The target is a TPR repeat from Flavobacterium.

Target sequence: MKKIIFLFVMLFVGQITFAKDKDLLLKEARQFALDKDYNAAIQSYKAYVKIAKNDDLKDVYFEFANCYYKNNDSKMAVKTLKKSIKRYGLTEEDLIYNKVLDSKLSDITIAELYNDFTRLRNKYVTYQEKN

Starting binder sequence: SLDEELKETIKESHKQLKKLAKENGVEYDEEEAERIMNSKESAAKQFRKFQIFALKVRLDIEEAQERRGGGRSRRRQ

The two are predicted to dock like this:
Amino acid sequence: MKKIIFLFVMLFVGQITFAKDKDLLLKEARQFALDKDYNAAIQSYKAYVKIAKNDDLKDVYFEFANCYYKNNDSKMAVKTLKKSIKRYGLTEEDLIYNKVLDSKLSDITIAELYNDFTRLRNKYVTYQEKN
Amino acid sequence: SLDEELKETIKESHKQLKKLAKENGVEYDEEEAERIMNSKESAAKQFRKFQIFALKVRLDIEEAQERRGGGRSRRRQ
């Protein structure tokens, strides 16, 4: 068992880096959400989106924001969707017609961002021109 | 027991990771770490949740280190 403690320390604080299994993290985030363990789901999504930041994450950000909403954190849910608009190009149409997001969260987000969509969309376009 | 060893591993890793995050100017969500450790869940489930939590912190530390040491340039990456 001392080997387990040593290995754990090396994996979390040391220099040895192994390929991160992003597919496993996403699977676990989704399982935690199905189990209604939204705090654990949120932590798994946070790690996942950092590893997979260069992928198309629009659908994942719906799942991620929905976990915040279900965890009674509507402010973080909206902030998470705002990040998806700026980074991944989420549109107002996407908010209305997606099949994952709680409809109340969609409504809150559209209402809060009503006057900001053009500005946020312009930030995405600028981001895309540099990447 | 295995449970006791897993919980001691989590506790030691929490202490070391918190110190490392501070040394690198990275925020460490101590409240979340303690919520995992103080939960009434099995040691195995606590361990897996802490692994995921710690992975995020380690990624932040690596990012901070790359900015400071990655090129010795003005940008620091």

All structures and outcomes here are computed rather than measured, with each effect judged by comparing predicted interfaces.

The first variant changes Q to Y at position 51, in the binder's third helix. The starting binder cannot be placed reliably on the target, so Q51 has no contacts to assign. When the swap is modelled, the complex is essentially unaffected. Its placement is still uncertain, and the starting binder remains the parent sequence, the one on which new swaps are made.

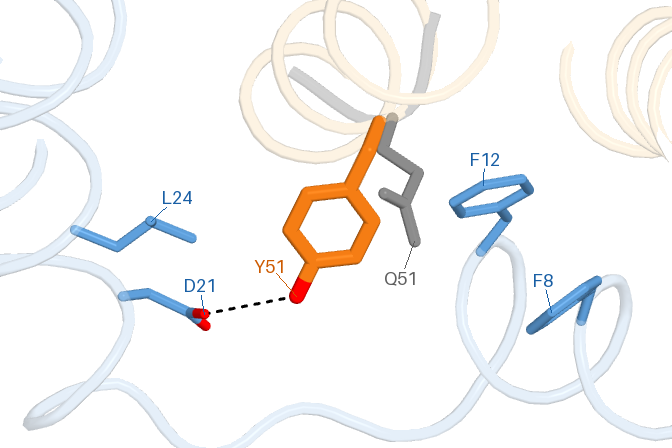
Q to Y at position 51, with the old side chain in gray, the new one in orange, and target F8, F12, D21 and L24 in blue. Only one of the repeated predictions is pictured each time, with dashes for its possible hydrogen bonds; the text counts only contacts that most of the models share.

Next door comes I to L at position 52, where the isoleucine likewise has no defined partners. Modelled with the target, this variant seems a weaker binder, and it is dropped. The two side chains differ only in branching, but without a trustworthy complex the loss has no structural explanation.

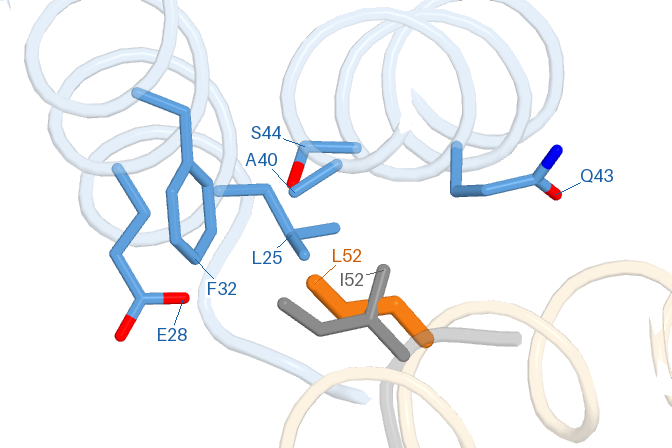
I to L at position 52, with target L25, E28, F32, A40, Q43 and S44.

Changing R to M at position 48 removes a positive charge from the same helix, again at a residue whose contacts are unresolved. The swap is predicted to make the binder less potent, so the arginine stays. The charge may matter, though this variant also lacks a dependable placement to show why.

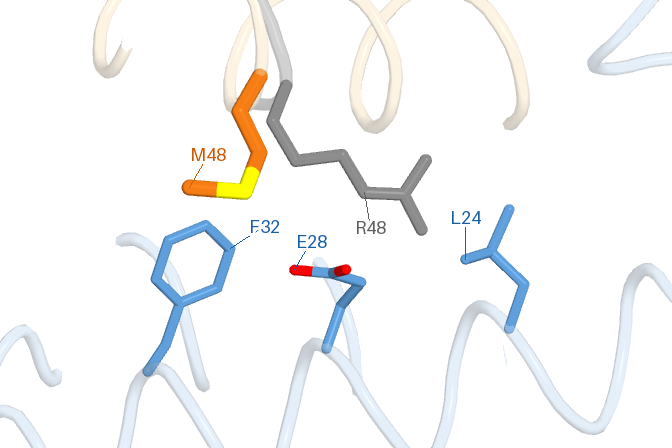
R to M at position 48, with target L24, E28 and F32.

Over in the first helix, E to L at position 5 replaces an acidic residue that has no assignable contacts. In sum, the prediction is an improvement. The binder now takes up a defined position, with L5 against target I5 and F8. That greasy patch probably accepts leucine more readily than a carboxylate, which is costly to strip of water. This variant becomes the parent sequence.

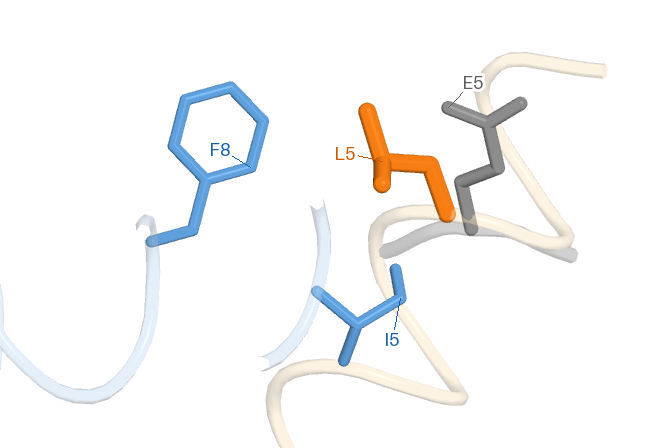
E to L at position 5, with target I5 and F8 and the old binder superimposed on the new pose.

The next variant combines E to K at position 8, in the first helix, with R to F at position 58, in the third. Binder E8 rests on target I5, and R58 lies against target V13 and I16. Predicted binding improves over the parent sequence, and both swaps are carried forward.

K8 still meets target I5 and F58 sits on V13, but the binder shifts. Its E32, R35 and L55 pick up target Q43, N39 and A47, respectively. Meanwhile its L17 leaves target V13, R48 leaves F32, and K45 loses a salt bridge to D37. Phenylalanine plausibly suits a nonpolar surface better than arginine, but with paired swaps and a moving interface, neither can take the credit alone.

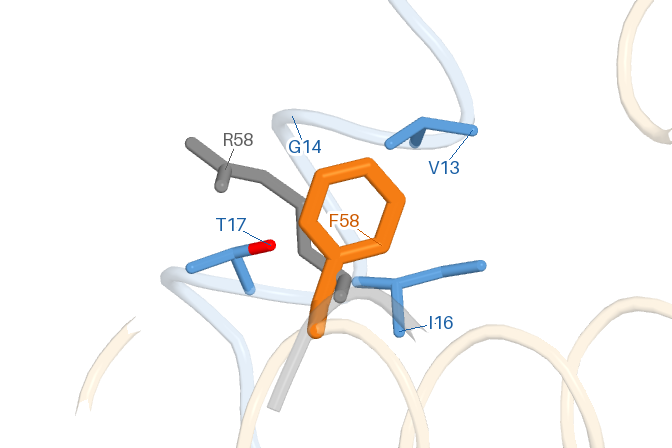
R to F at position 58, with target V13, G14, I16 and T17.

Binder I52 now nestles among target L25, Q43 and S44, and I to N at position 52 puts a polar amide there. In the computational comparison, the swap is predicted to weaken binding greatly. The binder no longer settles reliably on the target, and I52 is retained. This site seems to need a hydrophobic side chain, and the earlier leucine result tentatively suggests that shape matters too.

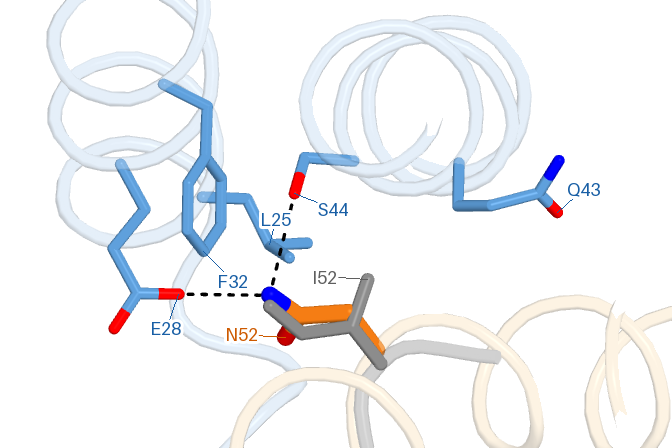
I to N at position 52, with target L25, E28, F32, Q43 and S44.

Further along the third helix, D to Q at position 60 replaces an aspartate that forms a salt bridge with target K50. When this is modelled, the complex is severely destabilized, and the variant is set aside. No reliable binding geometry survives. Glutamine can hydrogen bond but cannot balance the lysine's charge, so the missing ion pair is the likely cause.

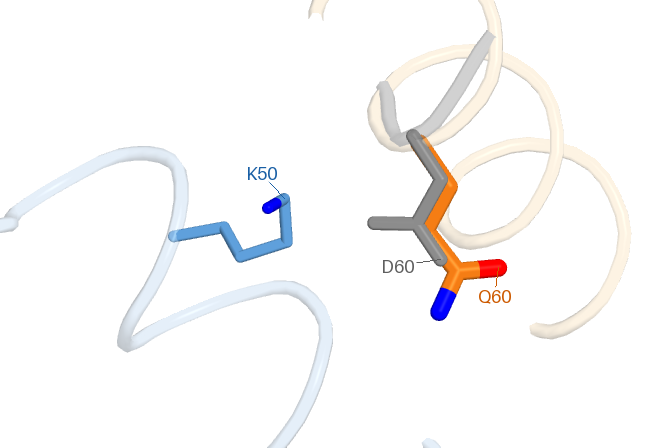
D to Q at position 60, with target K50 and the variant superimposed on the earlier design's pose.

With F to I at position 58, a branched aliphatic group replaces the ring that touches target V13. The modelled variant seems about as good a binder as the parent sequence, which keeps F58. I58 leans on target I16 instead, and binder L55 gains target A19 and K20. Either hydrophobic residue apparently serves on this nonpolar stretch.

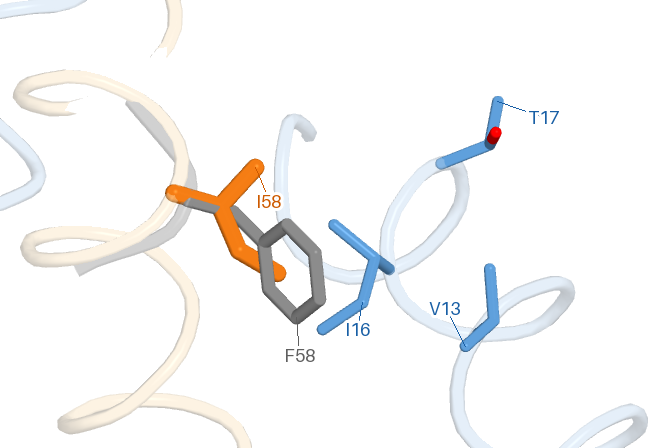
F to I at position 58, with target V13, I16 and T17.

Binder K49, in the third helix, lies across target F32 and A40 and pairs its charge with D37. Changing K to V at position 49 renders the binder less potent in the prediction, so lysine stays. V49 reaches only A40. Binder K45 takes up a salt bridge with D37, E32 hydrogen bonds to target Q43 and D60 presses against K50, while R35 loses target N39. These adjustments apparently cannot replace the lysine's reach and charge.

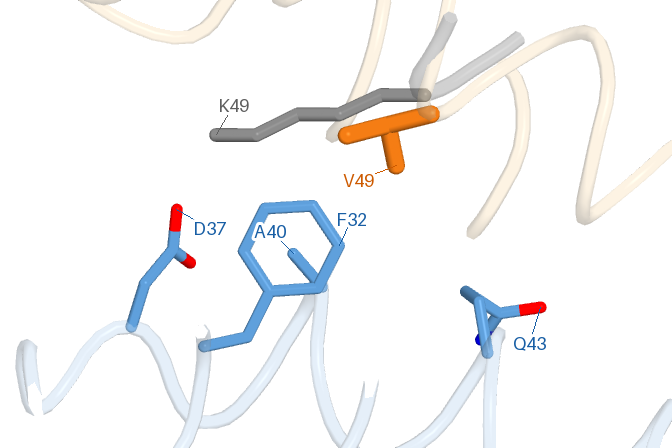
K to V at position 49, with target F32, D37, A40 and Q43.

At the tip of the binder's tail, Q to R at position 77 alters a residue with no lasting hold on the target. The computed result is a neutral change, and it is not adopted. Arginine finds no consistent partner either, which probably explains the indifference, although binder F58 does gain a contact with target I16.

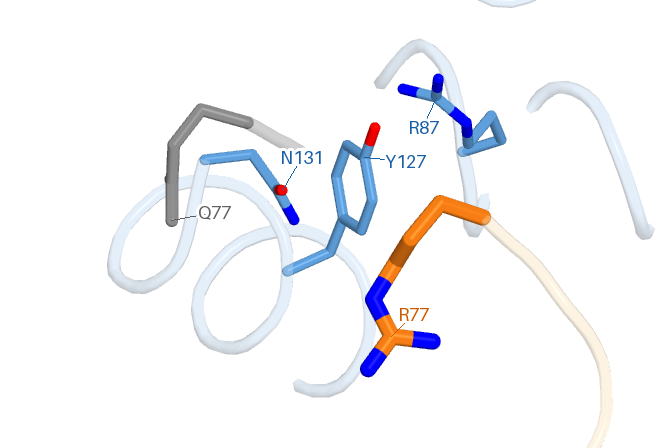
Q to R at position 77, with target R87, Y127 and N131 and the old binder superimposed on the new pose.

Back in the third helix, K to V at position 56 shortens a side chain that lies against target K46, A47 and K50. Predicted binding is greatly improved, and this variant becomes the parent sequence. V56 keeps K46 and A47, while binder L55 gains target A19 and K20, and F58 gains I16. A lysine between the target's lysines was probably paying an electrostatic penalty, and compact valine may also let the helix seat more closely.

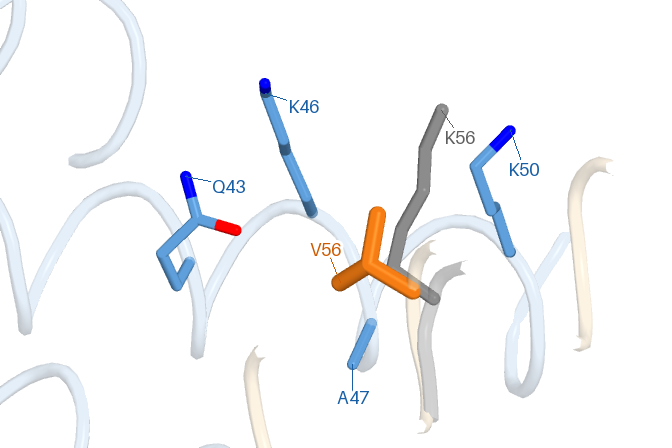
K to V at position 56, with target Q43, K46, A47 and K50.

Changing V to M at position 56 then offers target K46 and A47, the valine's partners, a longer nonpolar group. The calculation predicts much weaker binding, so valine is kept. Methionine touches the same residues, but binder I52 loses target L25. Being uncharged is evidently not enough here: a long side chain, whether methionine or lysine, may disturb packing elsewhere along the helix.

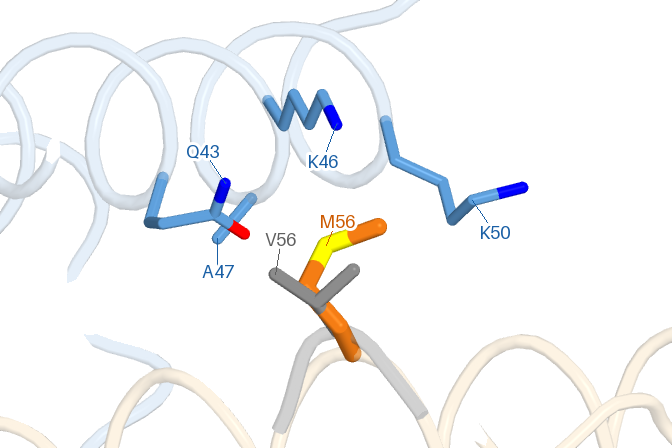
V to M at position 56, with target Q43, K46, A47 and K50.

Another variant pairs T to I at position 9, in the first helix, with F to Y at position 53, in the third. Binder T9 contacts target F8 and V9, while F53 only grazes Q43. With both swaps modelled, the complex is about as stable as before, and neither is kept. I9 holds F8 but loses V9, and Y53 rests more fully on Q43. Binder Q51 and V56 also gain target A19 and Q43, respectively. The swaps may each be harmless, or their effects may cancel.

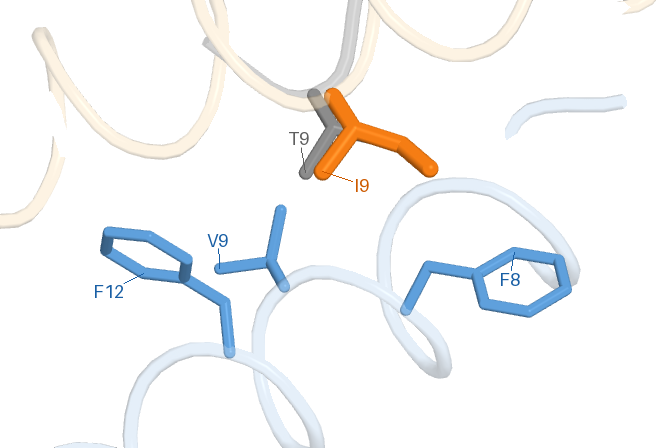
T to I at position 9, with target F8, V9 and F12.

K to Y at position 49 puts an aromatic ring where the lysine spans target F32 and A40 and forms its salt bridge with D37. In the modelled complex this looks like a far weaker binder, and it is discarded. Tyrosine keeps F32 and A40 and hydrogen bonds to D37. Binder E41 moves away from the like charge of D37, but I52 loses target L25 and L55 loses K20. A neutral hydrogen bond seems a poor substitute for the ion pair, and the ring may also unsettle the helix.

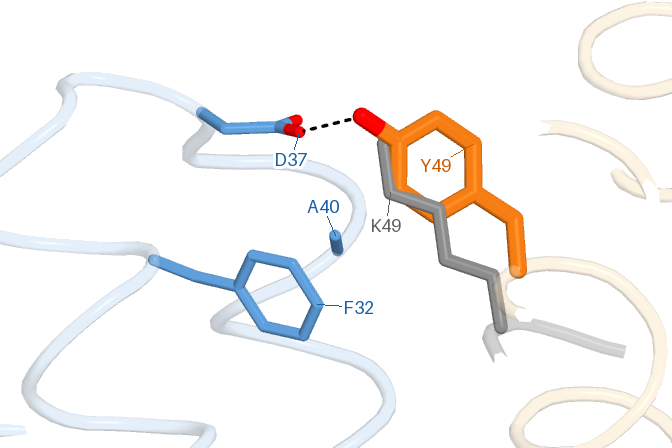
K to Y at position 49, with target F32, D37 and A40.

K to N at position 49 presents a short polar group to the same partners, target F32, A40 and D37. This is expected to make the binder far less potent, and K49 again stays. Asparagine merely brushes F32, and binder L55 loses target A19. Taken with valine and tyrosine, this suggests that the site needs both a long aliphatic stem and a positive tip.

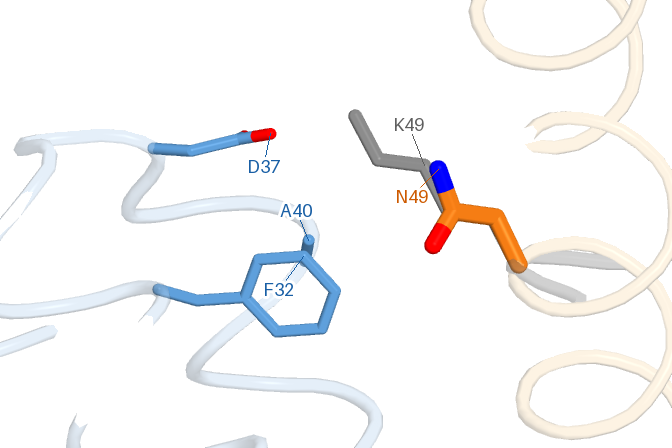
K to N at position 49, with target F32, D37 and A40.

E to R at position 63 reverses the charge of a third-helix residue that forms a salt bridge with target K50. The prediction amounts to a neutral change, leaving the parent sequence as it is. R63 makes no persistent contact with the target. The lost bridge appears dispensable, perhaps because binder D60 already pairs with that lysine.

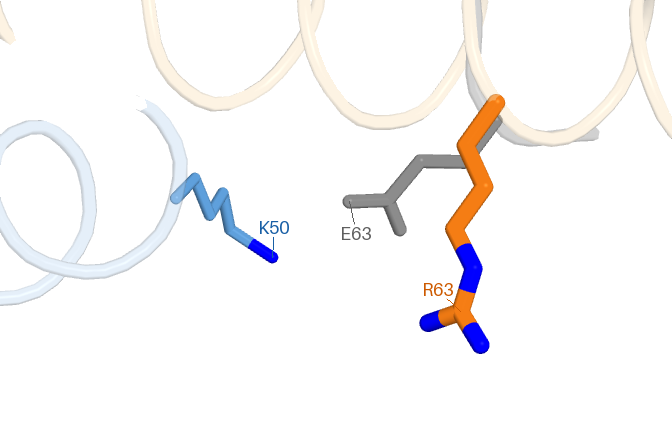
E to R at position 63, with target K50.

F to H at position 53 substitutes a smaller, more polar ring for one that just skims target Q43. Predicted binding is about level with the parent sequence, which retains F53. Histidine has no stable partner, and binder E12 and I52 lose target I5 and S44, respectively. As the tyrosine variant also suggests, position 53 probably lies at a tolerant edge of the interface.

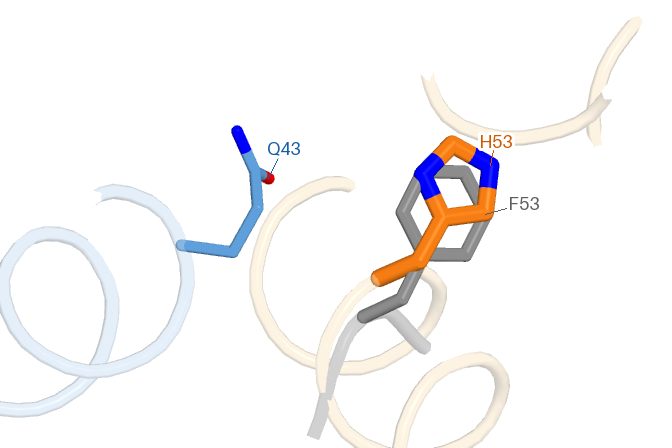
F to H at position 53, with target Q43.

S to L at position 13 and Q to L at position 51 together replace polar residues that meet target F12 from the first and third helices. The calculation predicts essentially unchanged binding, and the pair is not adopted. L13 covers target V9 and F12, L51 spreads over F12, Q15, I16 and A19, and binder L2 gains target F8. The contacts do not explain why this broader packing brings no benefit.

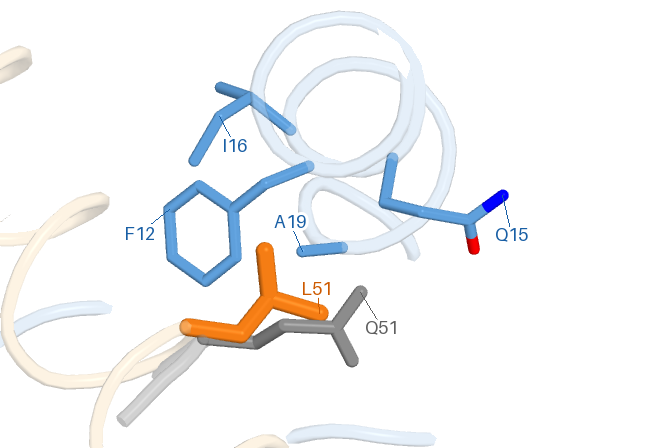
Q to L at position 51, with target F12, Q15, I16 and A19.

The best design overall carries E to L at position 5, E to K at position 8, K to V at position 56 and R to F at position 58. It has a confidently modelled interface and is predicted to bind far better than the starting binder.

Final binder sequence: SLDELLKKTIKESHKQLKKLAKENGVEYDEEEAERIMNSKESAAKQFRKFQIFALVVFLDIEEAQERRGGGRSRRRQ

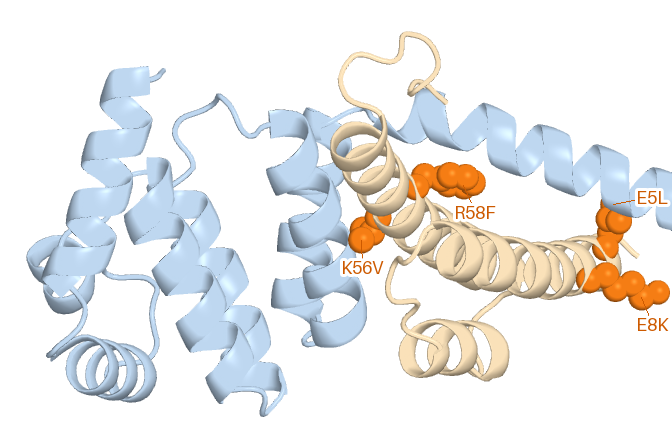
The whole final complex, with the target in pale blue, the binder in pale orange and the side chains that differ from the start as orange spheres.

The predictions favor a binder that lays nonpolar side chains along this target's helices and matches the charges beside them. On the binder's first helix, that means leucine rather than glutamate at position 5, against target F8. The third helix carries most of the interface, with F47, F50, Q51 and A54 around target F12, and L55 and L59 against target A47 and its surroundings. Here the predictions favor isoleucine at position 52 against target L25, and compact, uncharged valine at position 56 against K46 and A47. Phenylalanine and isoleucine serve about equally at position 58, though the benefit of F58 is never separated from that of K8.

Among charged residues, the models favor lysine at position 49 for target D37 and aspartate at position 60 for target K50. They also prefer arginine to methionine at position 48, which pairs with target E28 in the final complex. Binder positions 53, 63 and 77 look permissive, and extra hydrophobic bulk at 9, 13 and 51 brings no predicted gain in the variants tried. What the predictions argue against is a long or positive side chain at 56, a polar or differently branched one at 52, and giving up the charge at 49 or 60.